Biochemist: An aspartate follows a glycine and a serine in a loop of our target, a polymerase nucleotidyl transferase domain-containing protein from Thermococcaceae. The binder is a nanobody, numbered sequentially rather than by an antibody scheme.

The target is: MNSREKLIKELIERGRKQYLMIKNYHLYLPSIKKACEKIFGNCEVYVFGSVLTGKFTAGSDVDLLIKVPNPPKSLRAKAEVEAKIEELAGLPDYHPFEFHIVDEEGFKWYVEKLKIKLKRVS

The starting nanobody is: QLQLVESGGGLVQAGGSMRLSCAASGTSDIRYTGWHRQAPGKQRELVAKIVRDFPDYDDSVKGRFTISRDNTKNTVYLQMNSLKVEDTAVYYCAARLSRADGKLYWGQGTQVTVSS

Here is the predicted structure of the unmutated complex.
């Protein structure tokens, strides 16, 4: 198999793995929550978006709202924390989970202003 | 193919305001839009992002910059208030369709110059 054919095959397999992770997102939530607790101590994790309605595709994300008392202040620091969550939870490099790390004020924005429906992970 | 066109840059006095626009053509299924800036001699840095309708900001611009989305125009805006000389940079918008896709599409950039 030449390198171009190998790349195409890897992209197809990546898409299939993404869809299966989205479909079975429940299986990953305990490890993700544990990772968040290790990093932040006191955290609440919620799921929202298309996975709750069942209207998802291989290109969809699994949106996780993570409420912590003192989130990282810069976008760079938030990205570093997200990478730590991925490592501790054992997630592959390509995965469908989108982390939204917020404090209480940000959490109220999601719930009250944008009126999203949440499902708590516990 | 997704194309991004920035507009709205220019010269402004410190303390002033400016609004940048990032108009997308191609698909309306853009999940992520980010505004990056690059000052001379510095690395490009993300200053604001919006994932669907959920904005987030770097602390250096929080409270001064507001990112917003108009889905009817497929356009993302960056409202910049209380501008400082250190905000001088080329501002680029970047977008992607989903996290799983991973590919970022970039605009060509718009110059923002803040004079004292």
């Amino acid at each position: 198999m030449n390198s171009r054919e190998k790349l195409i095959k890897e992209l197809i397999e990546r898409g299939r793995k993404q869809y299966l992770m989205i479909k079975n997102y429940h299986l990953y939530l305990p490890s993700i929550k544990k990772a968040c607790e290790k990093i932040f101590g006191n955290c609440e994790v919620y799921v929202f978006g298309s996975v709750l309605t069942g209207k998802f595709t291989a290109g969809s994300d699994v949106d996780l709202l993570i409420k912590v008392p003192n989130p990282p202040k810069s976008l760079r620091a938030k990205a570093e924390v997200e990478a730590k969550i991925e490592e501790l939870a054992g997630l592959p490099d390509y995965h469908p989970f989108e982390f939204h790390i917020v404090d209480e004020e940000g959490f109220k924005w999601y719930v009250e202003k944008l009126k999203i429906k949440l499902k708590r992970v516990s | 193919q997704l194309q991004l066109v920035e507009s709205g840059g220019g010269l402004v006095q410190a303390g002033g305001s400016m609004r940048l626009s990032c108009a997308a053509s191609g698909t309306s299924d853009i999940r992520y839009t980010g505004w990056h800036r690059q000052a001379p001699g510095k690395q490009r840095e993300l200053v604001a992002k919006i994932v669907r309708d959920f904005p987030d900001y770097d602390d250096s611009v929080k409270g001064r910059f507001t990112i917003s989305r108009d889905n009817t125009k497929n356009t993302v805006y960056l409202q910049m208030n209380s501008l400082k000389v250190e905000d001088t940079a080329v501002y680029y918008c970047a977008a992607r369709l989903s996290r799983a896709d991973g590919k970022l599409y970039w605009g060509q950039g718009t110059q923002v110059t803040v004079s004292s």

Structural biologist: Every structure and binding outcome here is computed, not measured. Each mutant is compared with the parent, the best design so far, and residues are the nanobody's unless I assign them to the target.

Biochemist: Is the mutant with Arg31→Lys, Phe54→Arg and Ala100→Gly better, worse or the same as the parent?

Structural biologist: Predicted worse, with no reliable pose. In the parent, Arg31 grazes target Asp61, Ala100 rests against target Gln18, and Phe54 in CDR2 nestles among target Phe48, His100, Tyr110, Leu114 and Ile116. A charge probably suits that largely hydrophobic patch poorly, though the changes aren't separated.

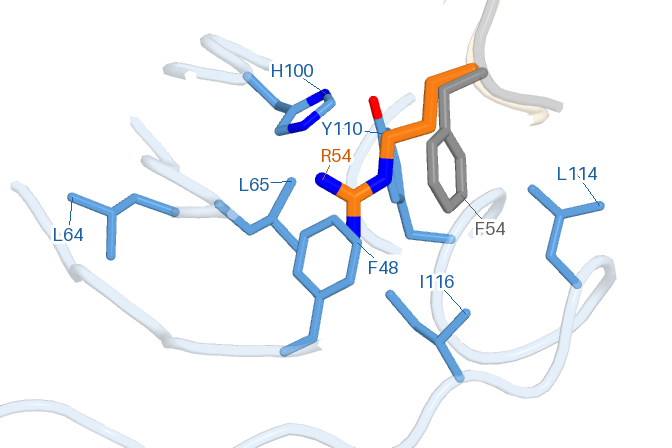
Phe54→Arg is overlaid on the parent's pose near target Phe48 and Tyr110, with the old side chain gray, the new orange and target residues blue. Throughout, dashed lines are the polar contacts of just the one model drawn; the text counts only contacts that most of the models share.

Biochemist: Do Val51→Leu, Arg52→Leu and Arg99→Tyr strengthen binding?

Structural biologist: No, predicted binding weakens, and placement is uncertain. The parent's Val51 touches target Glu98 and His100, while Arg52 in CDR2 and Arg99 in CDR3 form salt bridges with target Asp63 and Glu86, respectively. Removing positive charges from this acidic surface may be costly.

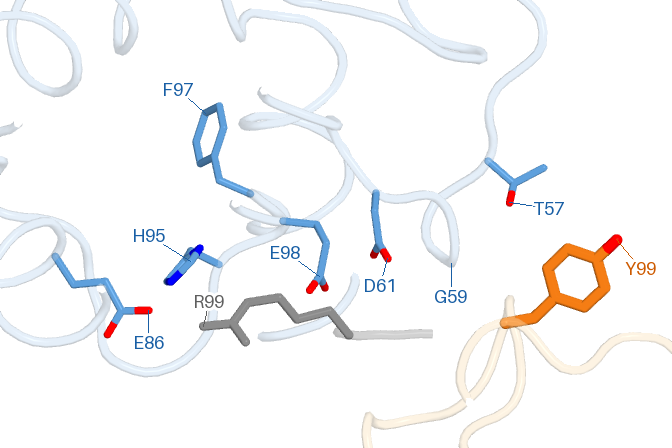
Arg99→Tyr is overlaid on the parent's pose near target Glu86 and His95.

Biochemist: Should Tyr57→Gly go into affinity maturation?

Structural biologist: Yes, it seems to boost modelled binding, and this becomes the parent. Either residue at this CDR2 position only brushes target Lys73 and Leu75, so contacts don't explain the gain.

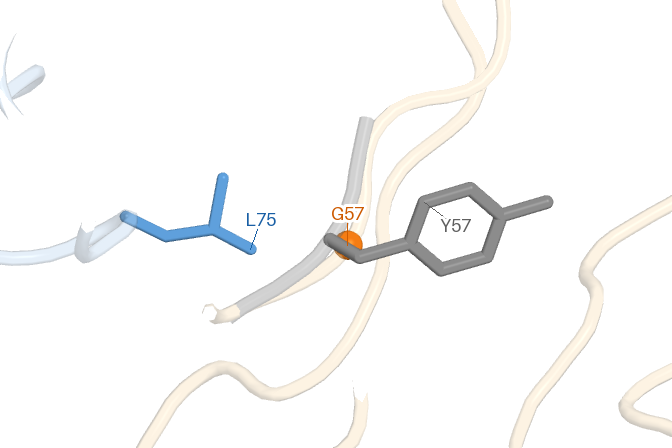
Tyr57→Gly is shown beside target Leu75.

Biochemist: How does Ala100→Pro compare with the parent?

Structural biologist: Far worse in the prediction, without a dependable pose. The alanine lies against target Gln18. Proline restricts the backbone and removes its amide hydrogen, possibly distorting CDR3 beside Arg99.

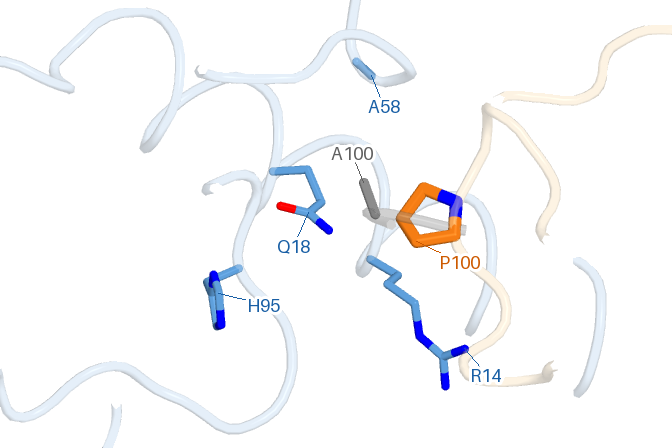
Ala100→Pro is shown near target Arg14 and Gln18.

Biochemist: Do Arg52→Gly and Arg99→Pro tighten binding?

Structural biologist: No, it is expected to be much weaker, and no clear pose emerges. Neither replacement can reproduce the salt bridges to target Asp63 and Glu86, and both could alter loop shape.

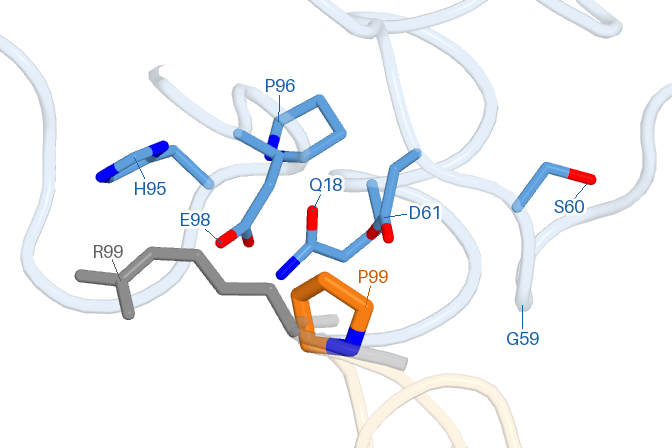
Arg99→Pro is shown near target Asp61 and His95.

Biochemist: Should we carry Arg52→Lys, Phe54→Leu and Ser98→Gly forward?

Structural biologist: No, they badly undermine predicted binding and leave the pose unresolved. Lysine keeps the charge facing target Asp63 and leucine stays hydrophobic, so shape may matter too. But glycine also removes the hydroxyl of Ser98, which hydrogen-bonds to the target's Gly59 backbone.

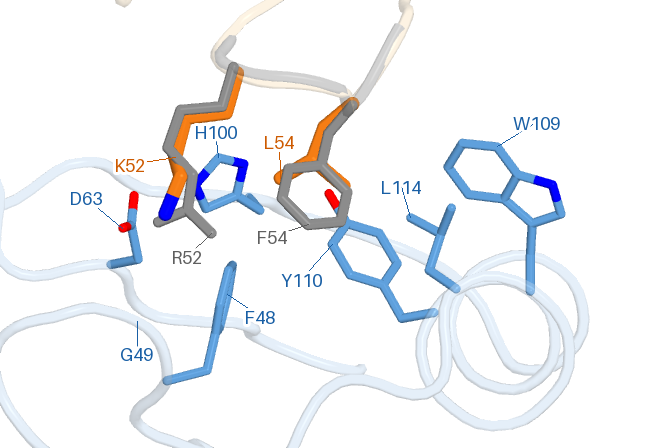
Phe54→Leu and Arg52→Lys are shown near target Phe48, Asp63 and Tyr110.

Biochemist: Is the Arg52→Glu, Asp56→Arg and Arg99→Ser mutant better or worse?

Structural biologist: Computed to be far worse, with no trustworthy placement. In the parent's arrangement, Glu52 would face target Asp63 and Arg56 would face target Lys78, plausibly turning salt bridges into repulsions. Serine also gives up Arg99's pairing with target Glu86.

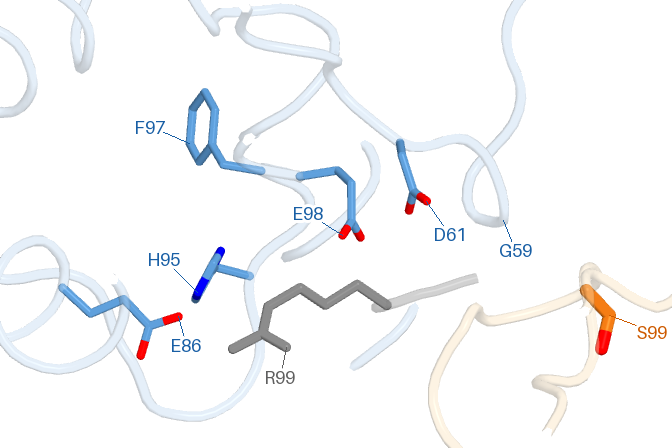
Arg99→Ser is overlaid on the parent's pose near target Glu86 and His95.

Biochemist: Do Arg31→Tyr, Arg52→Tyr and Phe54→Asp strengthen binding?

Structural biologist: No, modelled binding falls sharply, and the pose is doubtful. This parent's Arg31 pairs with target Asp61 and Asp63, and Arg52 with the latter. Those charges go, while a carboxylate would enter the hydrophobic patch. I can't apportion the blame.

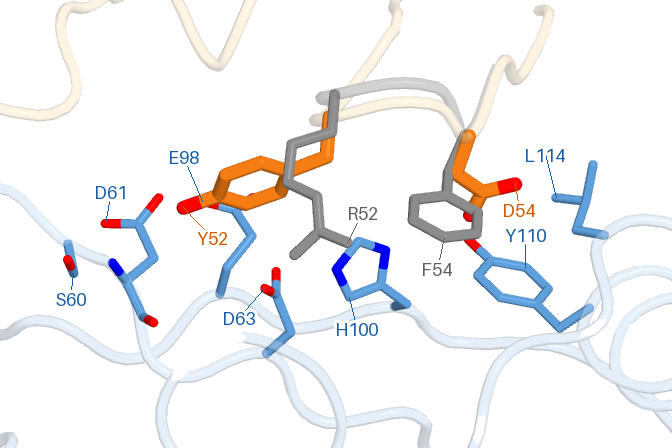
Arg52→Tyr and Phe54→Asp are overlaid on the parent's pose near target Asp63 and Tyr110.

Biochemist: Do Phe54→Asn and Ser98→Arg belong in the maturation round?

Structural biologist: No, they seem very damaging to predicted binding, with no convincing pose. Asparagine lacks the ring's broad nonpolar surface, and arginine may crowd the target's loop at Gly59.

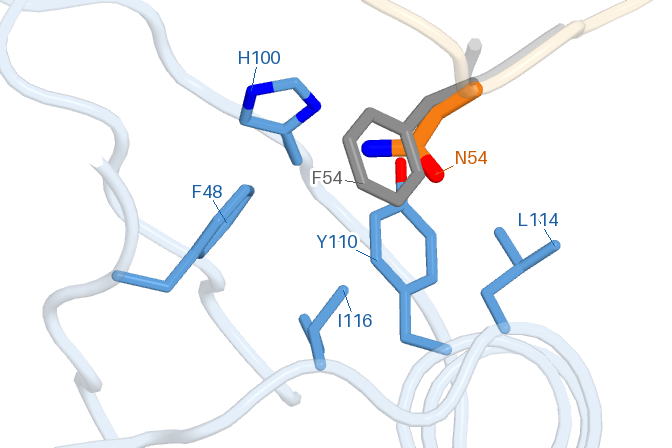
Phe54→Asn is overlaid on the parent's pose near target Phe48 and Leu114.

Biochemist: And Phe54→Gln with Ser98→Asp: better, worse or the same?

Structural biologist: Far worse by prediction, and again not reliably placed. Glutamine is longer than asparagine but still polar, and aspartate would bring negative charge toward an already acidic target loop.

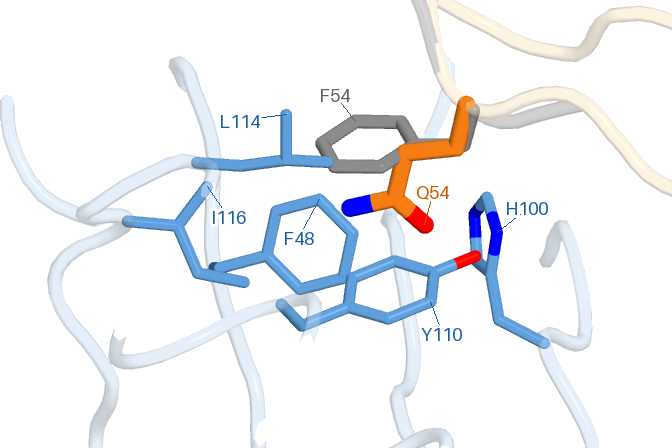
Phe54→Gln is overlaid on the parent's pose near target His100 and Tyr110.

Biochemist: Does combining Arg52→Thr, Asp53→Tyr and Ala100→Leu improve binding?

Structural biologist: No, computed binding gets weaker. Leu100 reaches target Ala58 and Gly59 as well as Gln18, while Tyr53, like the aspartate, only skims target Leu114. Thr52 loses the bridge to target Asp63, and Arg99 trades target Glu86 for Glu98 and drops its backbone hydrogen bond to target Asp61. The extra packing apparently doesn't compensate.

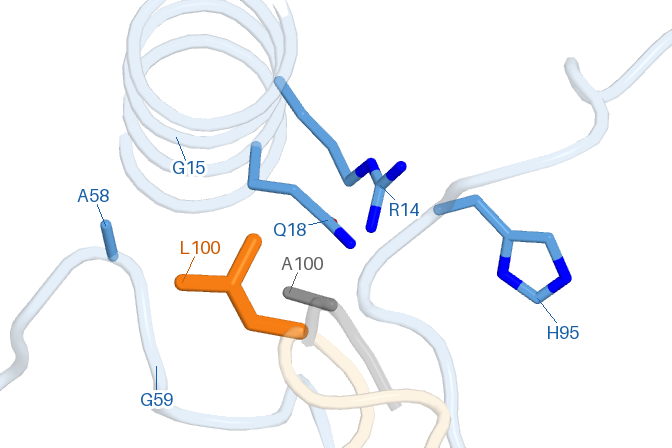
Ala100→Leu is shown near target Gln18, Ala58 and Gly59.

Biochemist: Should Val51→Arg and Asp58→Glu go forward?

Structural biologist: No, expected binding suffers greatly, and the pose is unsettled. Arginine may be too bulky beside target Glu98 and His100. Asp58 fits against target Ser74 and Leu75, hydrogen-bonding to the latter's backbone, a geometry that longer glutamate could spoil.

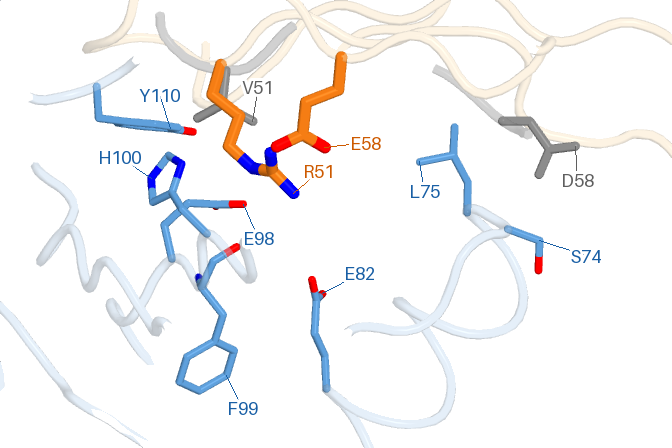
Val51→Arg and Asp58→Glu are overlaid on the parent's pose near target Leu75 and Glu98.

Biochemist: Is Asp56→Tyr better or worse than the parent?

Structural biologist: Predicted far worse, with no credible pose. This CDR2 aspartate touches target Leu75 and pairs with target Lys78. The lone change shows that the position matters, probably through charge, size or both.

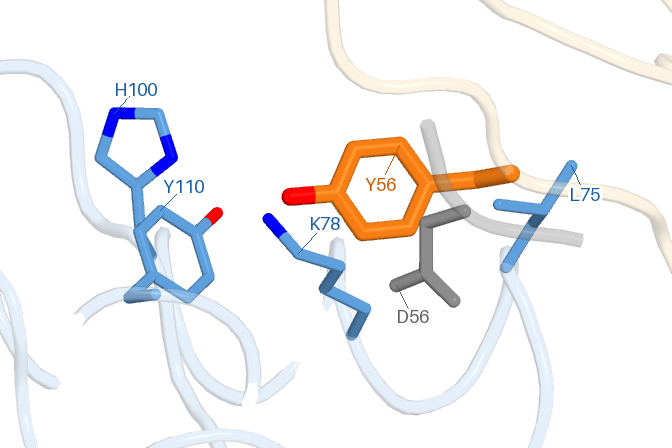
Asp56→Tyr is shown near target Leu75 and Lys78.

Biochemist: Do Arg31→Tyr and Asp53→Ser strengthen binding?

Structural biologist: Yes, predicted binding strengthens greatly, making this the parent. Tyr31 in CDR1 still lies against target Asp61, with a hydrogen bond replacing arginine's salt bridges. Arg52 and Arg99 now form bridges to that aspartate, although Arg99's backbone bond to it and Val51's packing disappear. Ser53 makes no lasting contact, where aspartate grazed target Leu114. Tyrosine may relieve crowding among positive charges, but neither change is isolated.

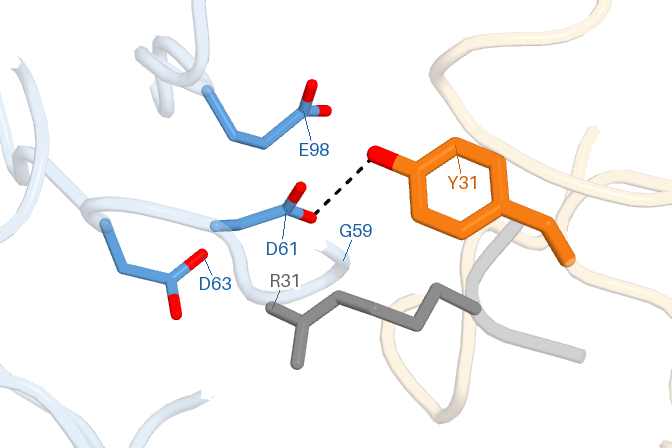
Arg31→Tyr is shown near target Asp61 and Asp63.

Biochemist: Should Ser53→Asp, Gly57→Tyr and Lys103→Tyr enter the maturation round?

Structural biologist: Yes, they seem to boost computed binding, so the parent changes again. The first two restore starting residues. Positions 53 and 103 make no steady contact before or after, and 57 remains marginal. Meanwhile Arg99 leaves target Phe97 and Glu98, gaining hydrogen bonds to target Gln18 and the backbones of target Ala58 and Ser60. The benefit may therefore be indirect.

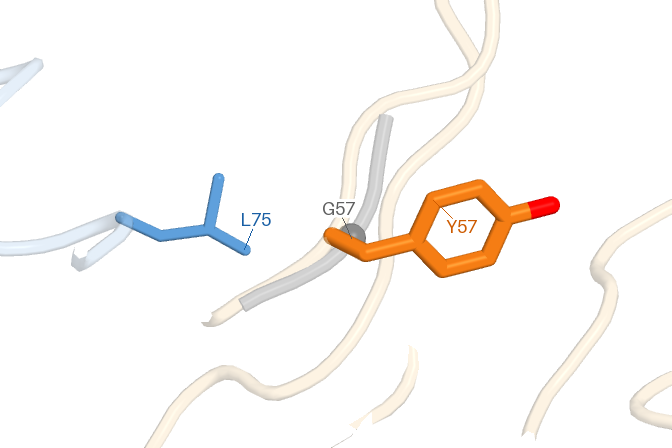
Gly57→Tyr is shown beside target Leu75.

Biochemist: How does the Tyr31→Lys, Asp53→Phe and Ala100→Ser mutant compare?

Structural biologist: Far worse as modelled, and the pose shifts. Phe53 gains contact with target Tyr110 and Leu114, and Ser100 meets target Gln18, where alanine only brushed target Arg14 and Tyr94. But Lys31 scarcely reaches target Asp61, Arg52 loses its bridge there, and Phe54 leaves target Leu114. The new contacts seem a poor exchange.

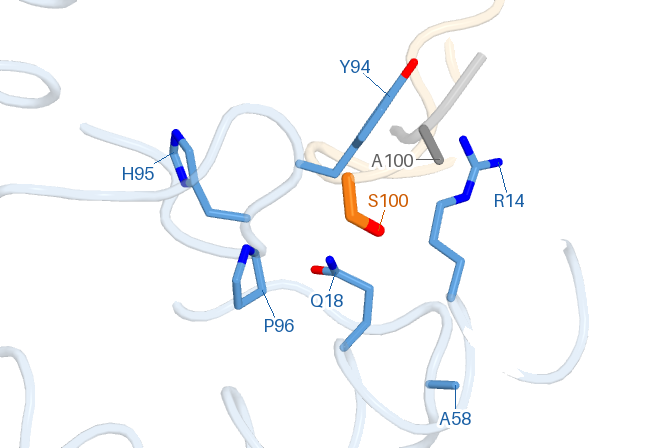
Ala100→Ser is shown near target Arg14, Gln18 and Tyr94.

Biochemist: Does Arg99→Phe strengthen binding?

Structural biologist: No, predicted binding is much weaker, with no secure pose. Arg99 pairs with target Asp61, rests on target Pro96, and hydrogen-bonds to target Gln18 and the target backbone at Ala58, Ser60 and His95. A phenyl ring offers neither the charge nor the donors for that network.

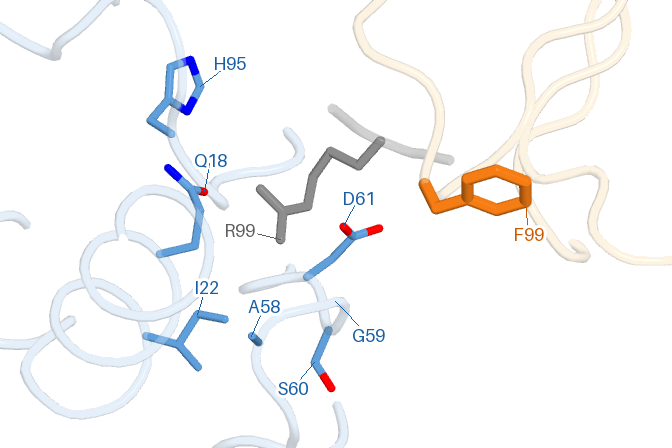
Arg99→Phe is overlaid on the parent's pose near target Gln18, Asp61 and His95.

Biochemist: Which design is best overall?

Structural biologist: The current parent, predicted to bind far better than the start, with a confidently modelled interface. Its only net changes are Arg31→Tyr and Lys103→Tyr.

Its sequence is: QLQLVESGGGLVQAGGSMRLSCAASGTSDIYYTGWHRQAPGKQRELVAKIVRDFPDYDDSVKGRFTISRDNTKNTVYLQMNSLKVEDTAVYYCAARLSRADGYLYWGQGTQVTVSS

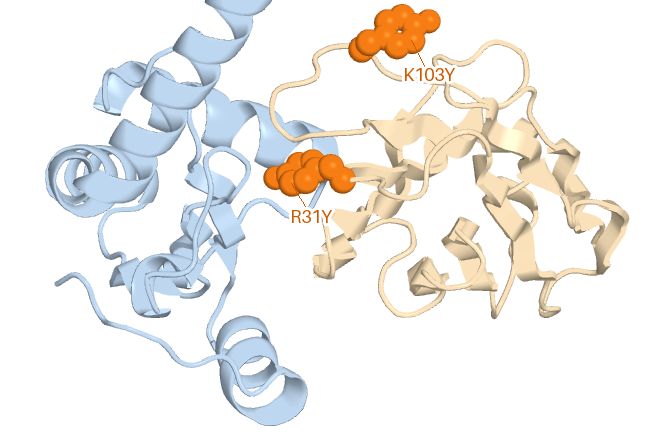
The final complex has the target pale blue, the nanobody pale orange and side chains differing from the start as orange spheres.

Biochemist: So what does this target want from a binder?

Structural biologist: The predictions favor arginines at 52 and 99 and a hydrogen-bonding tyrosine at 31, gathered around target Asp61, with Arg52 also reaching target Asp63. They favor phenylalanine at 54 for the hydrophobic patch, and short acidic side chains at 56 and 58 for target Lys78 and the target's Leu75 backbone. Tyr103 accompanies these without steadily touching the target.

Single changes argue against tyrosine at 56, phenylalanine at 99 and proline at 100. Combined changes suggest, less directly, avoiding polar or charged residues at 54, replacements for Arg52 or Ser98, and charge reversals at the salt bridges.